Changes to an antibody Fv against IlvM

The target was bacterial IlvM, the small subunit of acetolactate synthase II.

Target sequence: MIHSLKLTVQQRPEVIERVLRVTRHRGFTVTQMQMRMNDDTSLSLDMEVDSERAIELLSNQLNKLIDVTQCMVLLPLNLQQQKVHA

Starting Fv, numbered sequentially along each chain (H: heavy, L: light, target residues unprefixed): VH: EVQLVESGGGLVQPGGSLRLSCAASGFTFSSYYMHWVRQAPGKGLEWVASILAKYGVTSYADSVKGRFTISADTSKNTAYLQMNSLRAEDTAVYYCARLSFHNLDYWGQGTLVTVSS VL: DIQMTQSPSSLSASVGDRVTITCRASQSIDDYLAWYQQKPGKAPKLLIYSASSLQSGVPSRFSGSRSGTDFTLTISSLQPEDFATYYCQQTLGPSGTFGQGTKVEIK

Computed backbone of the complex, before any changes:
């Protein structure tokens, strides 16, 4: 599954490395990432990740990091039946 | 860099079929949700279907379920929309678009489908 | 299904005016809302994502905000190139629903 995350993090040494290490440790592959500095000097980090694991395994851990003030997950549209294309 | 090019639109009679193509370049096609969005003349935007080719995940709007099939060929970096049992209300410009960071960040130019007797 | 109700359906304004466009979601969508601009004969262009984040290359006169299920696009000082139709879209999951659009016209 491909999931998108939006994080707001405090700009501190090694914060981006910690986010990436947690992401890898939980078994998620980063497929895209972009970062910008906000007016208040916090960082906005957009990540797309790929894994067959539940996204909560990652988002719960990222929300526990002291320098991560927000982690938003796009919820999948679970109500639609889908045919797998061959 | 990123380009999406739709093709396959045309004039078709009610009950007929068409197959639209969206040729993609400049990115890893199979790792992005690809969407079809249509716009009837003088009307707003309506999502039609989406596909994530890597996992074979598809979804459809209720208005097209059972009639339209979205598919992809990752070797050609191309998404397809097979439209069967076409109706007058399916007349629209059909856009393909890429979902990235929860946004449709790149759109093709669109291809016109006219369903008329 | 999540419905997006956009208002007004059209408005007339002059260059330099402050313009406000509203979308309301029929249920909670958190911040999963995008705003698009479309000029005649062109594909839509992304302006705002995640309710309030400005897409790269979009002028700072555009801004977005959220209050509960109500979302607002604001153009602080309308420019000649801003006359267009604007759409909101809920972006929850891989499929989404668009508002019906707001046409911004020259007064």

All structures and outcomes here came from computation, and none was measured at the bench.

The first variant changed L:Gly93 to Tyr in CDR-L3, where the glycine had only grazed target Leu74 through Leu77. Predicted affinity fell, and the starting design remained the incumbent. The variant could not be placed reliably on the target. A broad, rigid ring may have been hard to fit against this loop.

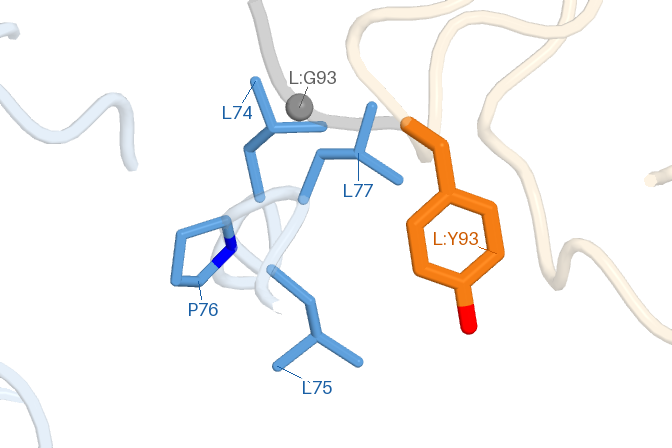
L:Gly93 to Tyr beside target Leu74 through Leu77, with the old side chain gray, the new one orange and target residues blue. These views use one predicted model apiece and draw its polar contacts as dashes; a bond that most other predictions lack is treated as absent in the text.

The next variant combined H:Gly56 to Met and H:Thr58 to Ser in CDR-H2 with L:Pro94 to Gln in CDR-L3. Neither heavy-chain residue had held a steady contact, while the proline had rested on target Leu77. Predicted affinity rose, and all three changes were carried forward. H:Met56 and H:Ser58 formed backbone-to-backbone hydrogen bonds with Gln82 and Gln80, respectively, and L:Gln94 stayed on Leu77. H:Tyr33 gained packing on Leu79, and H:Val57 on Leu79 and Gln81, while H:Tyr32 lost its hydrogen bond to Gln32. CDR-H2 seemed to have paired, much like a strand, with the target's C-terminal tail, though no single change could be credited.

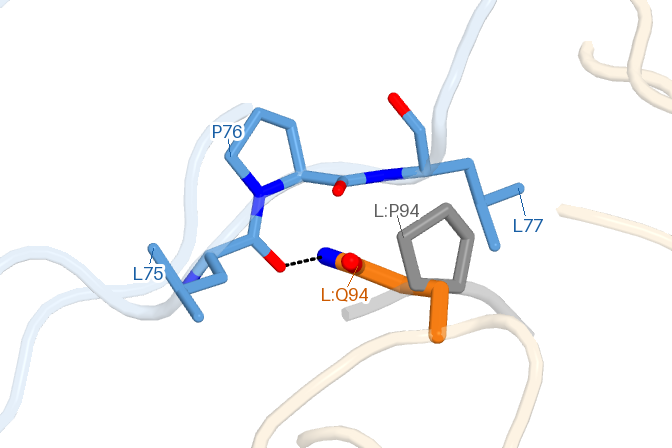
L:Pro94 to Gln beside target Leu75, Pro76 and Leu77.

H:Tyr32 to Leu in CDR-H1 was then paired with H:Ser50 to Arg in CDR-H2. The tyrosine had lain against target Gln32, and the serine had just reached Leu77. Predicted affinity fell sharply, and both were dropped. No dependable pose emerged, and this variant alone could not separate the loss of a ring from the arrival of a large charged group.

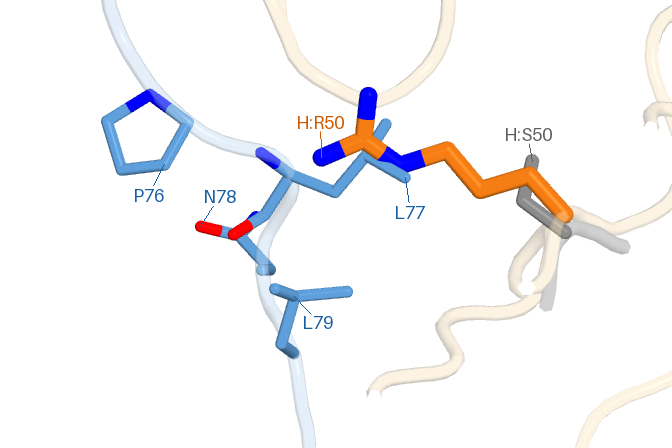
H:Ser50 to Arg near target Pro76 through Leu79.

H:Val57 to Thr altered a CDR-H2 residue nestled among target Met1, Leu79 and Gln81. The incumbent stayed, as predicted affinity fell. The new contacts were uncertain. Threonine has nearly the shape of valine but trades a methyl for a hydroxyl, so the site probably favored a nonpolar surface.

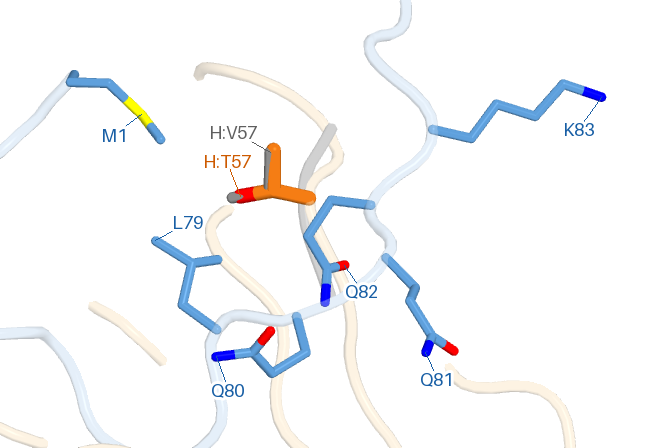
H:Val57 to Thr with target Met1 and Leu79 through Lys83.

H:Ser50 to Arg was next tried alone, again replacing the serine at the edge of target Leu77. Predicted affinity fell steeply, and the change was discarded. Although it gave no reliable pose, a long, charged side chain plausibly fitted poorly beside the leucine. Arginine was enough to cause a large loss, which left the effect of the earlier H:Tyr32 to Leu unknown.

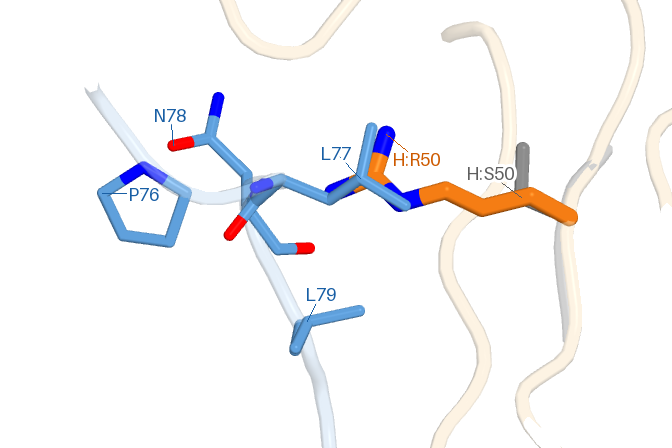
H:Ser50 to Arg with target Pro76, Leu77, Asn78 and Leu79.

Another variant joined H:Tyr32 to Asp with H:Ser59 to Val. The tyrosine had touched target Gln32, while the CDR-H2 serine had hydrogen-bonded to the Asn78 backbone and leaned on Leu79. A large fall in predicted affinity ruled the pair out. Its placement was unresolved. Valine lacks the serine's hydroxyl and aspartate offers little packing surface, so either change could have contributed.

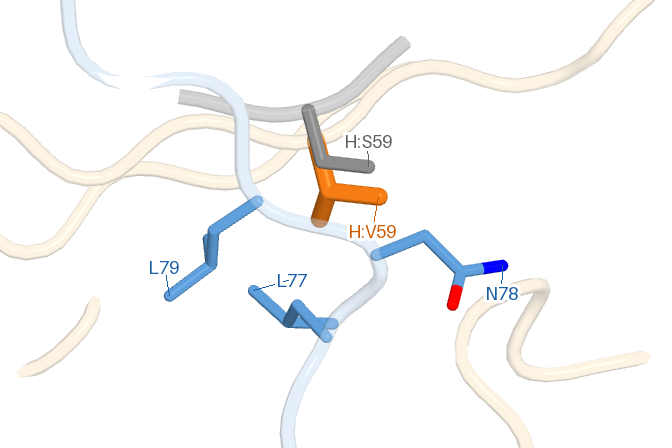
H:Ser59 to Val beside target Leu77, Asn78 and Leu79.

H:Phe101 to His changed the CDR-H3 residue that spanned target strand segments Gln32 through Gln34 and Asp46 through Glu48, with its backbone hydrogen-bonded to Glu48. Predicted affinity fell far below the incumbent's, so phenylalanine stayed. No trustworthy complex was obtained. The smaller, more polar histidine ring was probably a poor substitute for a broad hydrophobic face lying across the strands.

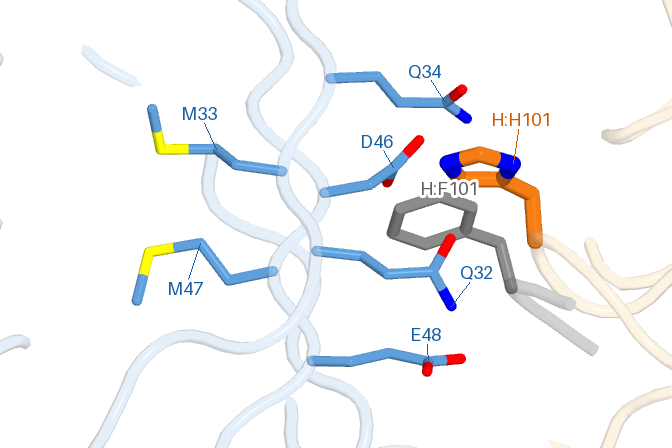
H:Phe101 to His over target Gln32 through Gln34 and Asp46 through Glu48.

H:His102 to Pro in CDR-H3 came with the reversion L:Gln94 to Pro. The histidine had packed against target Leu74 and the glutamine against Leu77. Predicted affinity fell heavily, and neither was kept. The contacts could not be assigned. Proline restricts the backbone and removes its amide hydrogen, which might have disturbed either loop.

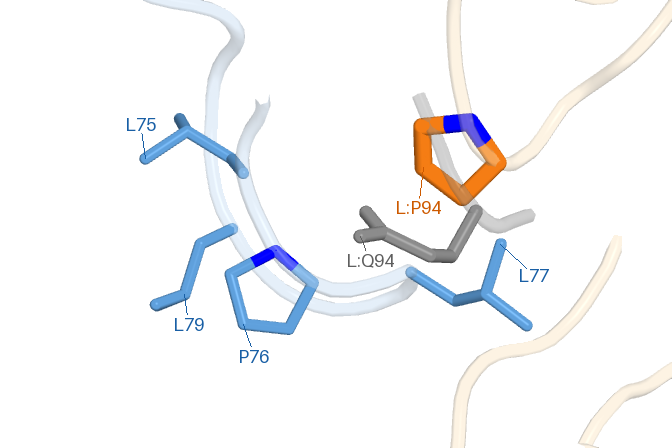
L:Gln94 to Pro near target Leu75, Pro76, Leu77 and Leu79.

The following variant made H:Tyr33 to Gly in CDR-H1 and L:Tyr32 to Asn in CDR-L1. The heavy-chain ring had covered target Leu77 and Leu79, and the light-chain ring Lys6, Met72 and Leu74. Predicted affinity fell by a wide margin, leaving the incumbent in place. There was no credible pose to inspect. Lost aromatic packing was a likely cause, but this variant could not apportion it between the sites.

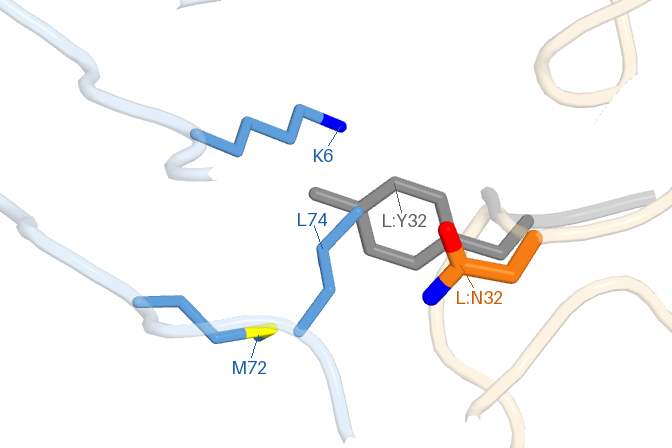
L:Tyr32 to Asn beside target Lys6, Met72 and Leu74.

H:Ser58 to Val was combined with L:Leu92 to Val in CDR-L3. The serine had paired its backbone with that of target Gln80, and the leucine had sat against Leu75. Predicted affinity fell, and the pair was set aside. The binding arrangement remained unclear. Valine branches close to the backbone, which might have hindered the pairing or left too little reach toward Leu75.

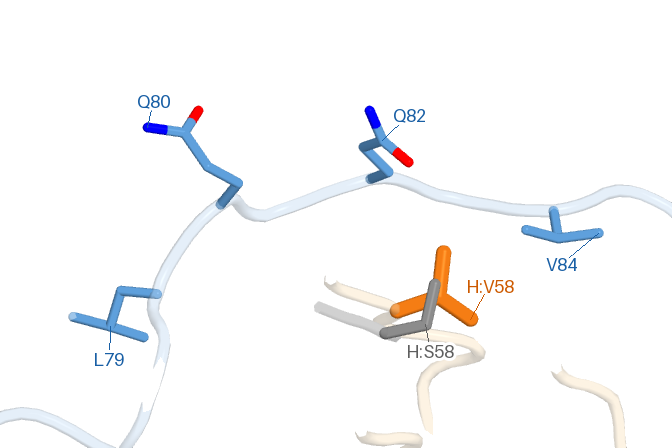
H:Ser58 to Val with target Leu79, Gln80, Gln82 and Val84.

L:Gly93 to Lys revisited the CDR-L3 glycine, which in the incumbent only brushed target Leu75. Predicted affinity rose sharply, and this variant became the incumbent. The lysine packed against Leu75. H:Tyr33 gained a hydrogen bond to the Ile2 backbone and left Leu77, which now met H:Ser59 and framework residue H:Trp47, while L:Asp30 lost contact with Met72. Unlike the tyrosine tried in the starting design, lysine could probably bend its slim hydrocarbon stem along the leucine and leave its charge in solvent.

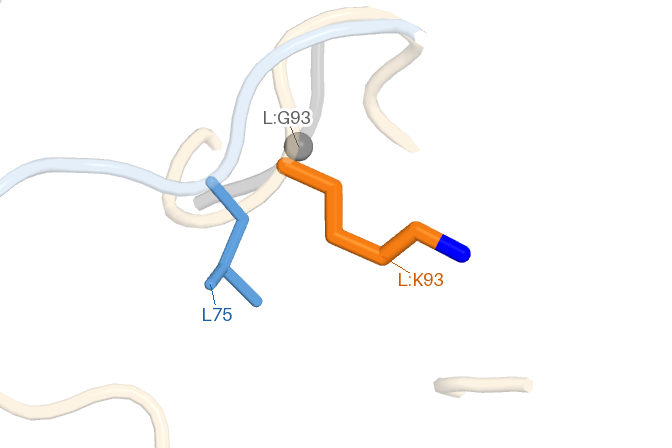
L:Gly93 to Lys beside target Leu75.

Two CDR-H2 changes followed, H:Leu52 to Phe and H:Ser59 to Ala. The leucine had contacted target Ile2, and the serine had touched Leu77 while hydrogen-bonding to the Asn78 backbone. Predicted affinity fell steeply, and both were rejected. H:Phe52 still met Ile2, but H:Ala59 lay against Leu79 without the Asn78 bond. Hydrogen bonds from H:Tyr33 to the Ile2 backbone and from L:Gln94 to the Leu77 backbone also disappeared, as did H:Tyr55 packing on Glu52. The missing hydroxyl may have loosened the tail, although the larger ring could also have shifted the interface.

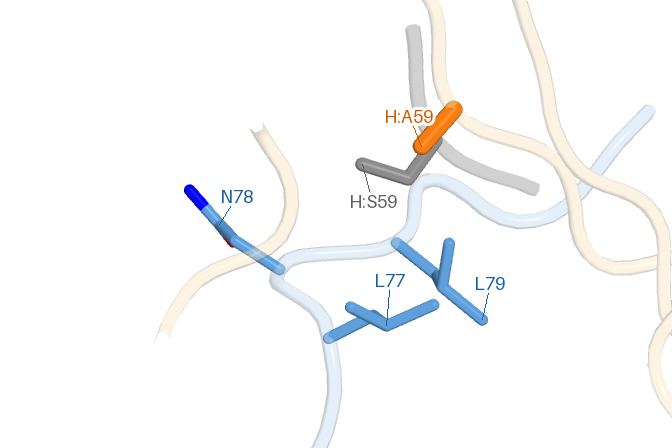
H:Ser59 to Ala beside target Leu77, Asn78 and Leu79.

H:Ser59 to Val returned alongside L:Asp31 to Leu in CDR-L1 and L:Ser95 to Asp in CDR-L3. H:Ser59 had held target Leu77 and Asn78, L:Asp31 had formed a salt bridge with Lys6, and L:Ser95 had skimmed Leu77. The result was a large fall in predicted affinity, and the incumbent stood. With no settled pose, the lost hydroxyl, the lost salt bridge and a new charge near a leucine were all possible causes.

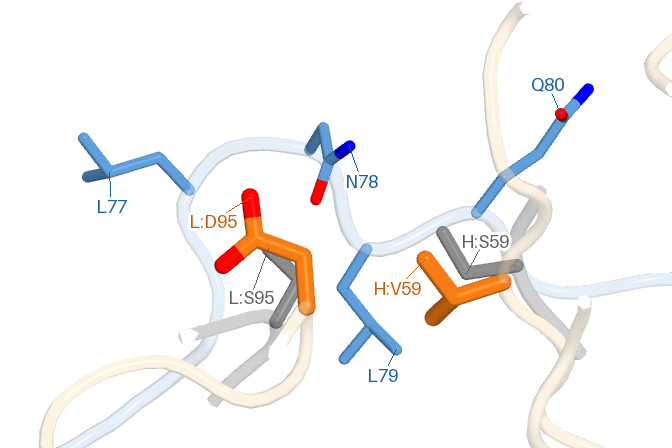
H:Ser59 to Val and L:Ser95 to Asp around target Leu77 through Gln80.

The next variant carried H:His102 to Asn, L:Leu92 to Asn and L:Ser95 to Gly. The histidine had rested on target Leu74, and the serine had lightly touched Leu77. The leucine had packed against Met72 and Leu75, with a backbone-to-backbone hydrogen bond to the latter. Predicted affinity fell, and none was retained. H:Asn102 reached Leu74 and Leu75, and L:Gly95 still grazed Leu77, but L:Asn92 made only glancing contact with Leu75 and Pro76. Among other shifts, L:Tyr49 gained a hydrogen bond to Gln34, while H:Trp47 and H:Ser59 left Leu77. The looser hold of L:Asn92 was a plausible cause, though it was not isolated.

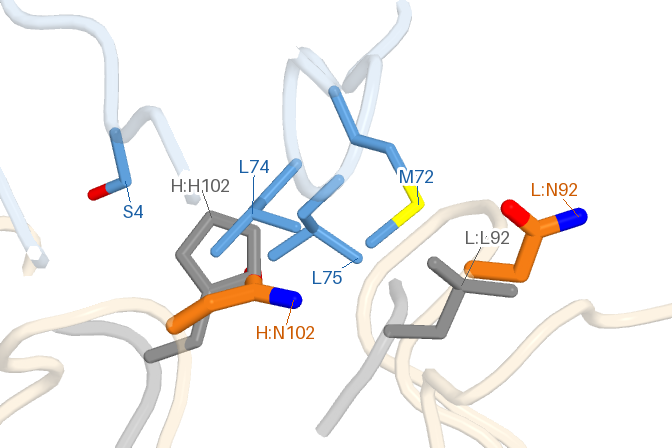
H:His102 to Asn and L:Leu92 to Asn with target Ser4, Met72, Leu74 and Leu75.

H:Phe101 to Leu put an aliphatic side chain where the ring had covered target Gln32 through Gln34 and Asp46 through Glu48. Predicted affinity fell, and phenylalanine was kept. Leucine preserved the backbone bond to Glu48 and contact with Gln32, Gln34 and Asp46, but lost packing on Met33, Met47 and Glu48. Contacts around Leu75 and Leu77 also rearranged. Taken with the histidine result, this suggested that the site favored both hydrophobicity and breadth.

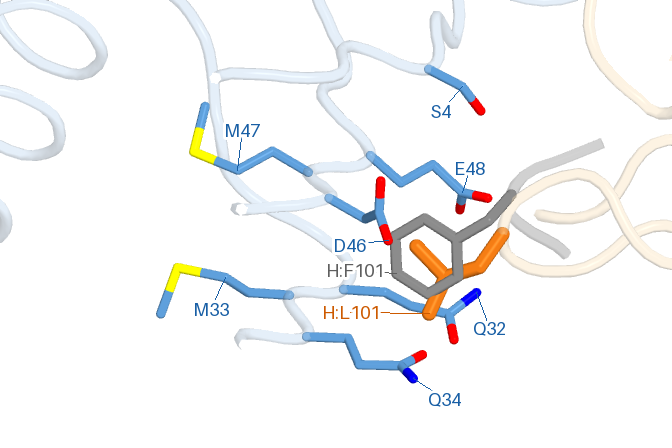
H:Phe101 to Leu with target Ser4, Gln32 through Gln34 and Asp46 through Glu48.

H:Ser58 to Met was paired with L:Tyr32 to Asn. The serine had shared a backbone hydrogen bond with target Gln80 and touched Gln82, while the tyrosine had covered Lys6, Met72 and Leu74. Predicted affinity rose, and both changes entered the incumbent. H:Met58 kept the serine's contacts, and L:Asn32 and L:Ser50 hydrogen-bonded to Lys6. L:Asp30 regained Met72, H:Tyr33 moved from Ile2 back to Leu77, and H:Tyr55 left Glu52. Polar partners for the lysine's charged tip may have helped, but so might the methionine. Since L:Asn32 was tolerated here, H:Tyr33 to Gly became the likelier cause of the earlier loss, although the background differed.

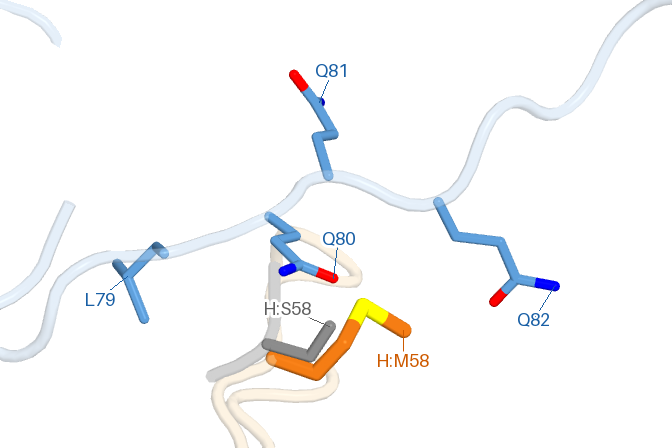
H:Ser58 to Met beside target Leu79 through Gln82.

This variant was the best overall, with predicted affinity far above the start and a confidently modelled interface. Its net changes were H:Gly56 to Met, H:Thr58 to Met, L:Tyr32 to Asn, L:Gly93 to Lys and L:Pro94 to Gln.

Final sequence: VH: EVQLVESGGGLVQPGGSLRLSCAASGFTFSSYYMHWVRQAPGKGLEWVASILAKYMVMSYADSVKGRFTISADTSKNTAYLQMNSLRAEDTAVYYCARLSFHNLDYWGQGTLVTVSS VL: DIQMTQSPSSLSASVGDRVTITCRASQSIDDNLAWYQQKPGKAPKLLIYSASSLQSGVPSRFSGSRSGTDFTLTISSLQPEDFATYYCQQTLKQSGTFGQGTKVEIK

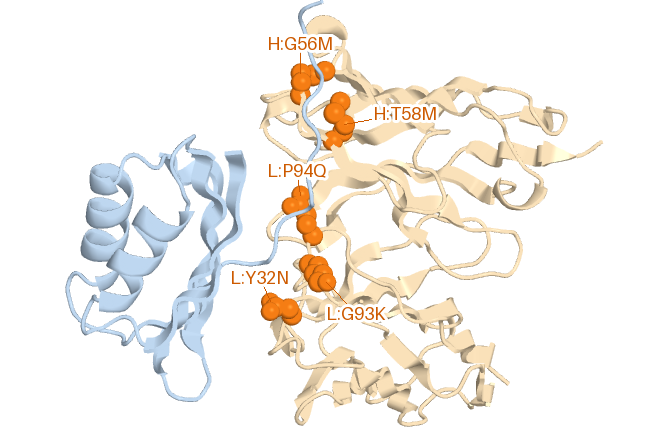
The final complex, with the target pale blue, the binder pale orange and side chains that differ from the start as orange spheres.

The predictions favored a binder that covered the target's strands and followed its C-terminal tail. On the strands, they favored a broad hydrophobic ring at H:101 and acidic or polar partners for Lys6 at L:31, L:32 and L:50. The salt bridge from H:Lys54 to Asp50 and the hydrogen bond from L:Ser53 to Arg36 appeared in both the starting and final designs but were never tested. Along the tail, the preferred design used backbone hydrogen bonds at H:56, H:58, L:92 and L:94, a nonpolar valine at H:57 and a small hydroxyl-bearing side chain at H:59. Target Leu75, Leu77 and Leu79 were covered by hydrophobic surfaces, including H:Tyr33, H:Trp47, L:Leu92 and the flexible L:Lys93.

Single changes argued against arginine at H:50, threonine at H:57, histidine or leucine at H:101 and tyrosine at L:93. Less certainly, because the changes came in groups, the predictions also disfavored removing the H:59 hydroxyl or the H:33 ring, shortening L:92, and placing proline at H:102 or L:94.